Side-chain edits to a minibinder against an anti-anti-sigma factor

The target was an anti-anti-sigma factor from Asanoa ferruginea, and the sequence studied may represent one domain of the protein.

The target sequence was: MAYAAGGNGRISISGDLGASSHLSIAVHRGPSTARVVAIGEVDTNSAEQLGAAVSGVLGGPPTALTIDVAGVTFLDTAGIFVLVRAHIFATDQGSTATVVNCQPPVRRVLEIAGIFLLLTDQ

The site was mostly helical. One stretch of the target contributed Thr77, Ile80, Phe81, Val84, Arg85 and Ile88, and another contributed Glu111, Ile112, Ala113, Ile115 and Leu118, with Thr44 and Gly114 lying in loops. The surface was therefore largely hydrophobic, with a few polar and charged groups.

The starting design, a minibinder of 89 residues, was: SEEEEELIEALKKALQGFLISYLKKGKNLSKKSQKLFVEIMARLFDRKEGADKDDIKEAFEEFLKEDGLEDDDDESVKKLRKAMDKYLN

A model of the two together, with the target as the first chain:
Amino acid sequence: MAYAAGGNGRISISGDLGASSHLSIAVHRGPSTARVVAIGEVDTNSAEQLGAAVSGVLGGPPTALTIDVAGVTFLDTAGIFVLVRAHIFATDQGSTATVVNCQPPVRRVLEIAGIFLLLTDQ
Amino acid sequence: SEEEEELIEALKKALQGFLISYLKKGKNLSKKSQKLFVEIMARLFDRKEGADKDDIKEAFEEFLKEDGLEDDDDESVKKLRKAMDKYLN
Repeated sequence: MAYAAGGNGRISISGDLGASSHLSIAVHRGPSTARVVAIGEVDTNSAEQLGAAVSGVLGGPPTALTIDVAGVTFLDTAGIFVLVRAHIFATDQGSTATVVNCQPPVRRVLEIAGIFLLLTDQ
Repeated sequence: SEEEEELIEALKKALQGFLISYLKKGKNLSKKSQKLFVEIMARLFDRKEGADKDDIKEAFEEFLKEDGLEDDDDESVKKLRKAMDKYLN
């Protein structure tokens, strides 16, 4: 069960009455590392929520960011480019942003778009 | 053919290199350009011999027009144009 509806920086997962898919994001920070956990669908309506969470992490000191997409069931063009921008922004700042735990549908999309190896540090 | 596969891989690398260079300069692709980029990559990924070159050419020309790259002298754009030309011809 996943829900995105980022208000005020709070990210939560809640049950709906059979409602549409959304994106839920959890951010875990350490001194020089961070993990952004995404659950749900990353599409035109939710990609900015993921981008904001990533930008929030990368806006500070150099960070080794892991973007955990084990719970991501759908990724469209908007989602692809949020991940590409995260990688590039991190590298430009002396940080890293690595996508991990791609399930087959997400992996396929990233492979077709030619950026799977770039994003997964391979 | 092995030769065509090498040209396709070179073109994919040029597209990726362009994208990285473009975004590192703080520039953004329009949403339409993003979709065209993915369309081009997808067609190259699952291309059958000879079948899609006209479609790839059309998408690439539209991609260049969308963000005003047709007359861009940037090295990454030049490399991309050369790689596309070698693939199409």

It met the target through its first two helices and the loop between them. All structures and outcomes described here were computed rather than measured, so every statement about binding is a prediction drawn from a modeled interface. Each mutant was made from the best design so far, called the baseline, and compared with it. Edited residues always belong to the binder.

The first mutant combined Gln16 to Val, Lys24 to Tyr and Lys35 to Tyr, and it scored far below the baseline. In the starting design, Gln16 in the first helix had hydrogen bonded to the backbone of the target's Gly114, while Lys24 and Lys35 had rested against the target's Ile88 and Thr77. The mutant could not be placed reliably on the target, so its contacts were unknown. Valine has no side-chain group that can form a hydrogen bond, which offered one possible explanation, but the three edits could not be separated.

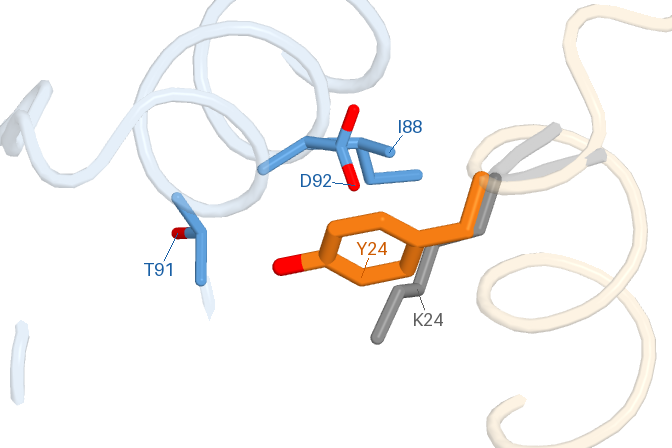
Lys24 to Tyr is overlaid on the baseline pose near the target's Ile88, Thr91 and Asp92, with the old side chain in gray, the new one in orange and target residues in blue. Throughout, dashed lines are the polar contacts of just the one model drawn; the text goes by what most predictions agree on, which may be fewer bonds.

Changing Asn28 to Glu, Phe45 to Val and Ile56 to Val left the design level with the baseline, which was retained. In the loop, Asn28 had hydrogen bonded to the target's Arg85, whereas glutamate only grazed it despite their opposite charges. Phe45, in the second helix, had covered the target's Glu111 and Ile112, and the smaller valine reached only Ile112. Position 56, in the third helix, made no lasting contact in either form. Neither the hydrogen bond nor the aromatic ring appeared essential.

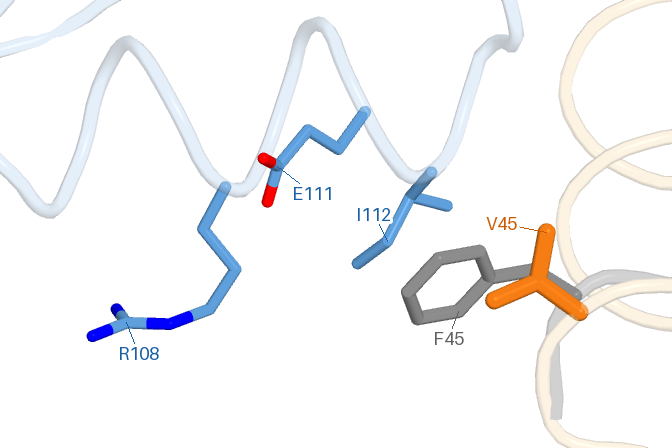
Phe45 to Val is shown with the target's Arg108, Glu111 and Ile112.

The single edit Met41 to Leu scored far below the baseline. From the second helix, methionine had lain against the target's Ala113 and Gly114, and with leucine no dependable pose emerged. Both side chains are hydrophobic and similar in size, so shape was the likelier cause. A flexible, unbranched chain can lie close to the backbone that such small residues leave exposed, where a forked one may not fit.

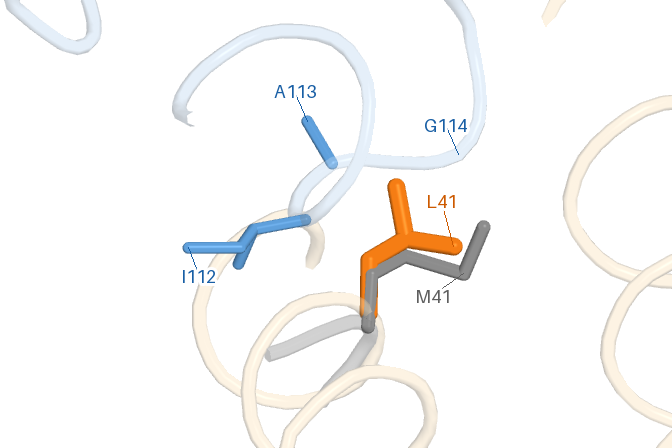
Met41 to Leu is overlaid on the baseline pose beside the target's Ile112, Ala113 and Gly114.

A mutant carrying Lys27 to Gln, Ala42 to Leu and Phe45 to Leu also fell far below the baseline. Lys27 in the loop had only brushed the target's Arg85, Ala42 in the second helix had just reached Ile112, and Phe45 had lain over Glu111 and Ile112. The complex was too uncertain for new contacts to be read. Since position 45 had already accepted valine, crowding at position 42 was a plausible cause, though this mutant did not isolate it.

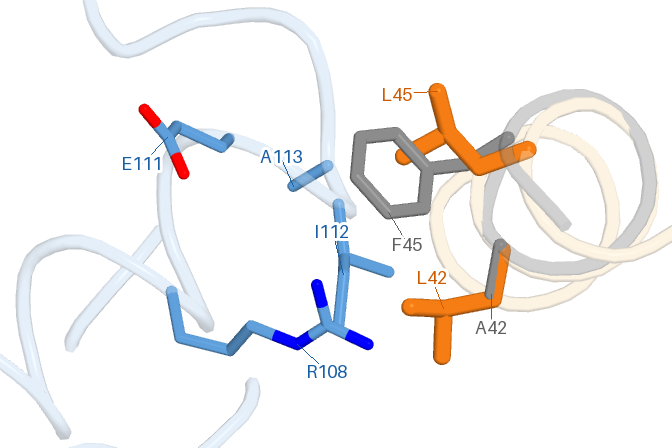
Phe45 to Leu and Ala42 to Leu are overlaid on the baseline pose near the target's Arg108, Glu111, Ile112 and Ala113.

With Lys35 to Asp, the design scored far above the baseline. The lysine, in the second helix, had simply leaned on the target's Thr77, whereas aspartate formed a hydrogen bond to it. A short carboxylate is a good acceptor for a threonine hydroxyl and has less flexibility to lose than lysine, which probably explained the gain, although the reversal of charge may also have contributed. This mutant became the baseline, and Asp35 was carried forward.

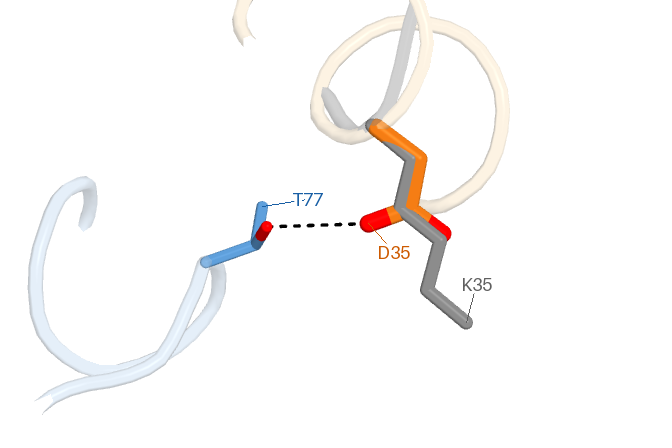
Lys35 to Asp is shown with the target's Thr77.

Lys24 to Arg scored on a par with the new baseline and was not kept. Lysine in the first helix had rested on the target's Ile88, while arginine made only glancing contact with Ile88, Thr91 and Asp92. The edit preserved the positive charge, and coming near an aspartate without pairing firmly with it evidently added little.

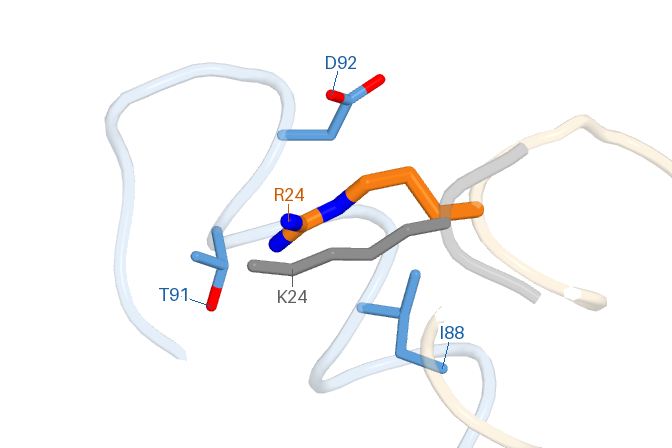
Lys24 to Arg is shown with the target's Ile88, Thr91 and Asp92.

Replacing Val38 with Phe put the design below the baseline. Valine in the second helix had packed against the target's Thr77, and the ring extended this to Ile80, Ile112 and Ala113. The binder's Lys31 also gained a hydrogen bond to Thr77. These added contacts did not explain the loss. The ring may have been too bulky for the helix to sit comfortably between the two stretches of the site.

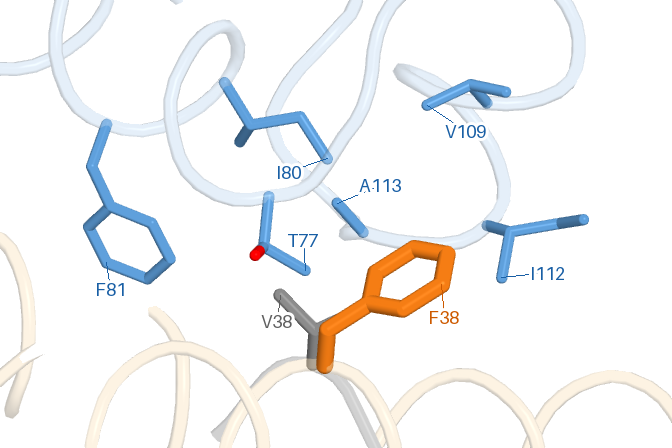
Val38 to Phe is shown among the target's Thr77, Ile80, Phe81, Val109, Ile112 and Ala113.

Together, Leu23 to Ile, Lys27 to Tyr and Phe45 to Arg scored about the same as the baseline, and none was adopted. Leu23 in the first helix had contacted the target's Ile88, and isoleucine added Arg85 and Phe89, while the binder's Ile20 picked up Ile88. Tyr27 lost the faint contact that lysine had made with Arg85. Arg45 gave up Glu111 but still lay against Ile112, presumably through its aliphatic stem. Small gains and losses may have canceled, or these positions may simply have been permissive.

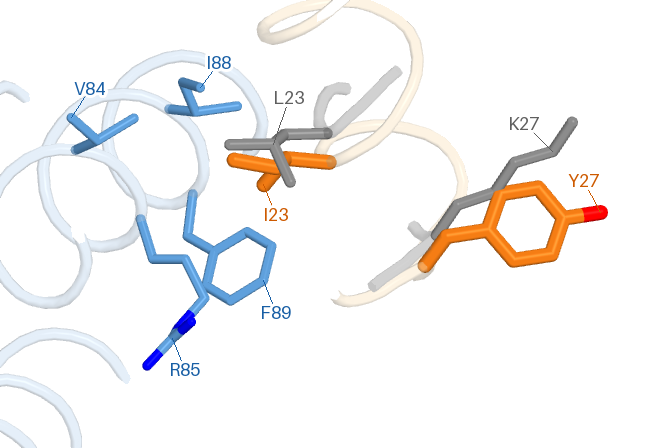
Leu23 to Ile and Lys27 to Tyr are shown with the target's Val84, Arg85, Ile88 and Phe89.

The edit Leu19 to Phe scored far below the baseline. Leucine had reached from the first helix onto the target's Phe81, and the mutant gave no trustworthy placement. Although two aromatic rings can pack well, they need room to do so. The binder already surrounded Phe81 with several side chains, and a larger, more rigid one probably disturbed that fit.

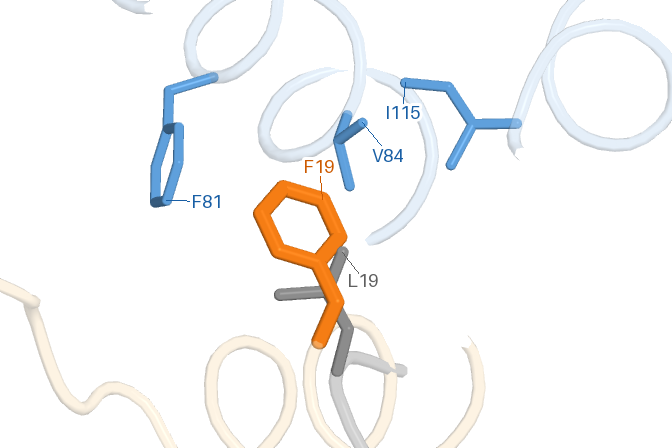
Leu19 to Phe is overlaid on the baseline pose near the target's Phe81, Val84 and Ile115.

Leu29 to Glu likewise left the design far below the baseline. This loop position touched the target's Phe81 both before and after the edit, but the binder's Ile20 lost its contact with the target's Leu118. A carboxylate is costly to shield from water and is a poor substitute for leucine against an aromatic face. The more distant loss suggested that the binder had also shifted.

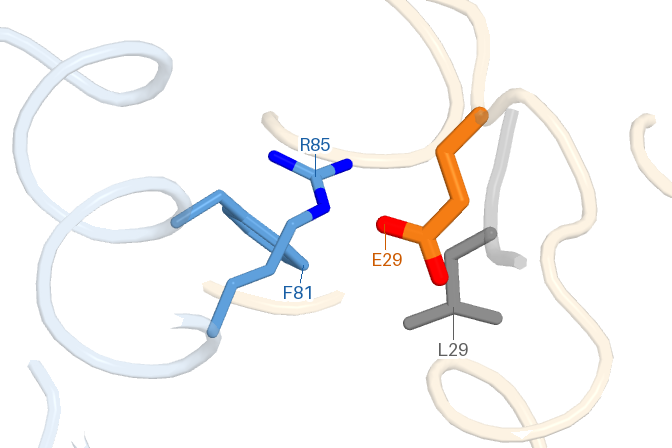
Leu29 to Glu is shown with the target's Phe81 and Arg85.

On its own, Ala42 to Leu scored far below the baseline. Alanine had scarcely met the target's Ile112, and leucine packed against it, so the contacts alone did not account for the result. Both mutants containing Leu42 had now fared badly, which suggested that the second helix needed a small residue here to approach the target closely.

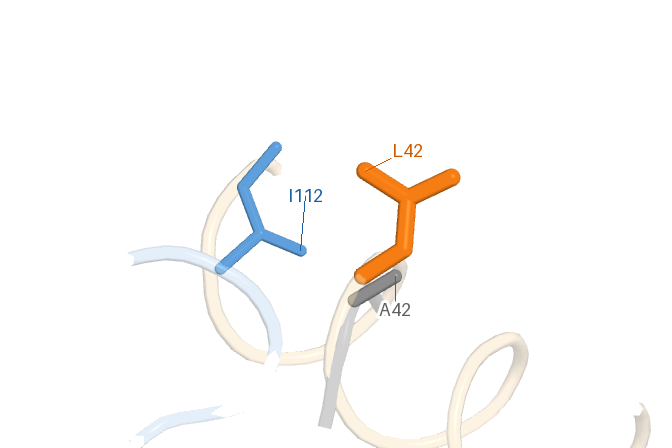
Ala42 to Leu is shown with the target's Ile112.

The combination of Lys24 to Ser, Asn28 to Glu and Phe37 to Tyr scored above the baseline. Ser24 kept only a trace of the lysine's contact with the target's Ile88, and Glu28 lost the asparagine's hydrogen bond to Arg85. Tyr37, in the second helix, preserved the ring's packing on the target's Phe81 and added a hydrogen bond to the backbone of Ala113. A hydroxyl that reaches exposed backbone without displacing its ring was an attractive explanation, but no mutant tested this edit alone. All three edits joined Asp35 in the baseline.

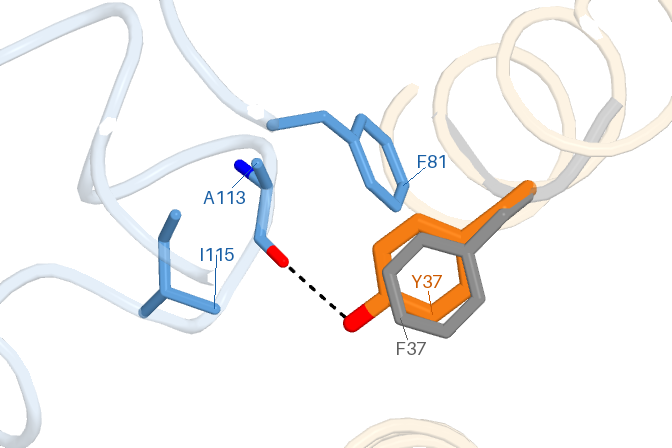
Phe37 to Tyr is shown with the target's Phe81, Ala113 and Ile115.

A mutant with Glu6 to Arg, Leu29 to Pro and Val38 to Phe scored far below this baseline. Position 6, in the first helix, had no lasting target contact before or after. Leu29 now only skimmed the target's Phe81 and Arg85, whereas proline packed on Phe81, and Phe38 again spread from Thr77 to Ile80, Ile112 and Ala113. The binder's Leu23 gained the target's Val84, and Glu28 formed a salt bridge with Arg85. The richer contacts did not explain the fall. Phe38 had already been unfavorable alone, and proline may have constrained the loop, but their shares were unknown.

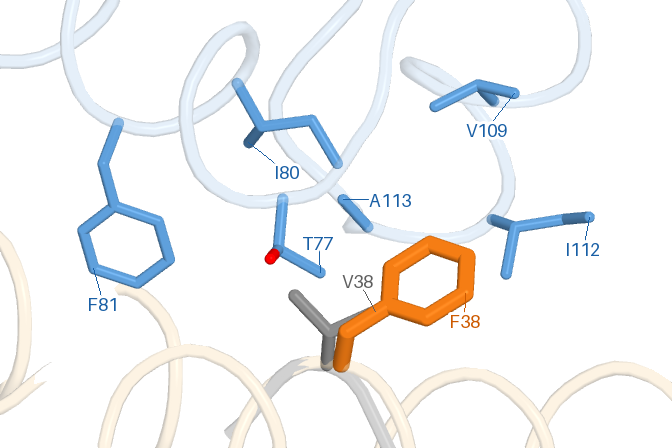
Val38 to Phe is shown against the target's Thr77, Ile80, Phe81, Val109, Ile112 and Ala113.

Phe45 to Trp made no appreciable difference, and the baseline stood. Phenylalanine in this design contacted only the target's Ile112, and the larger indole also covered Glu111. Valine, arginine and tryptophan had all now appeared here without a net penalty, suggesting an open edge of the interface where extra surface earned little.

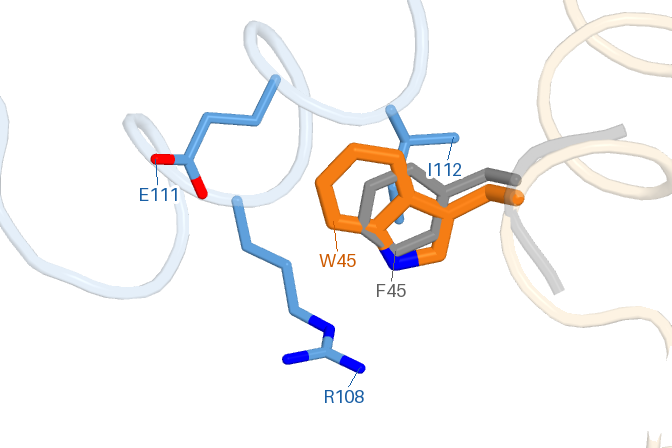
Phe45 to Trp is shown with the target's Arg108, Glu111 and Ile112.

The Leu23 to Met mutant scored level with the baseline and was set aside. Leucine had contacted the target's Phe81 and Ile88, methionine added Val84 and Arg85, and the binder's Glu28 formed a salt bridge with Arg85. As with isoleucine, wider contact brought no predicted advantage, so a medium-sized hydrophobic side chain seemed sufficient.

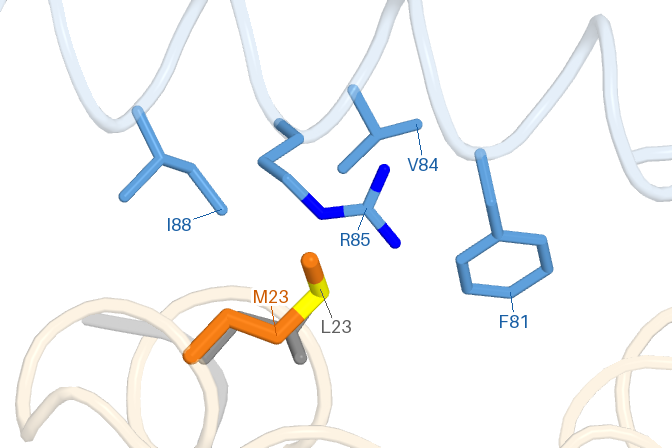
Leu23 to Met is shown with the target's Phe81, Val84, Arg85 and Ile88.

Met41 to Gln also scored about the same as the baseline and was not retained. Glutamine lay against the target's Ala113 as methionine had. The binder's Leu19 gained Val84, while Tyr37 lost its hydrogen bond to the Ala113 backbone, which cautioned against treating that bond as indispensable. Glutamine is polar but, like methionine, is slender and does not fork at the gamma carbon as leucine does. Shape thus seemed to matter more here than hydrophobicity, although leucine had been tested on an earlier baseline.

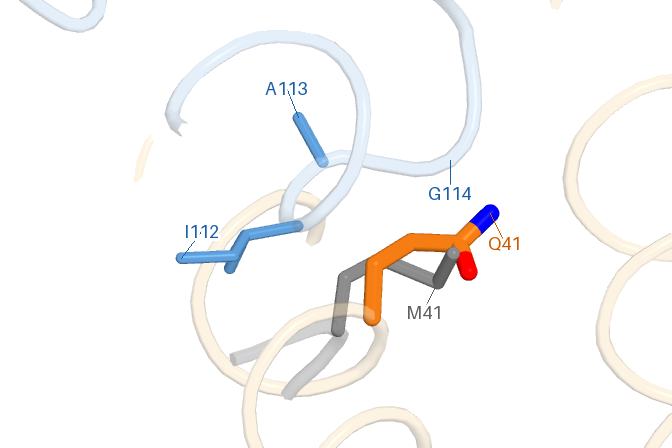
Met41 to Gln is shown with the target's Ile112, Ala113 and Gly114.

The best design overall carried Lys24 to Ser, Asn28 to Glu, Lys35 to Asp and Phe37 to Tyr. It scored far above the starting design, and its interface was predicted with confidence.

Its sequence was: SEEEEELIEALKKALQGFLISYLSKGKELSKKSQDLYVEIMARLFDRKEGADKDDIKEAFEEFLKEDGLEDDDDESVKKLRKAMDKYLN

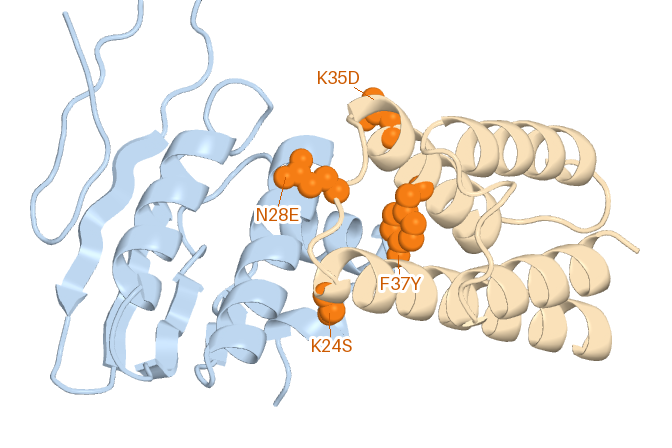
The final complex is shown with the target in pale blue, the binder in pale orange and the side chains that differ from the start as orange spheres.

Taken together, the predictions favored a close hydrophobic fit around the target's Phe81, supplied by the binder's Leu19, Leu23, Gln34 and Tyr37, with Ile20 on the target's Leu118 and Leu23 also on Ile88. They favored polar partners around that core, most clearly a short acceptor, Asp35, for the target's Thr77. Gln16 and Tyr37 hydrogen bonded to the target backbone at Gly114 and Ala113, although their separate worth was not established. Along the second helix, the preference was for a compact valine at 38, a slender methionine or glutamine at 41 and a small alanine at 42, while the loop did best with leucine at 29. Position 23 accepted several hydrophobic side chains, and positions 24, 28 and 45 appeared tolerant. The predictions argued against aromatic bulk at 19 or 38, leucine at 41 or 42, and a negative charge at 29, and they gave no support to enlarging a side chain merely to touch more of the target.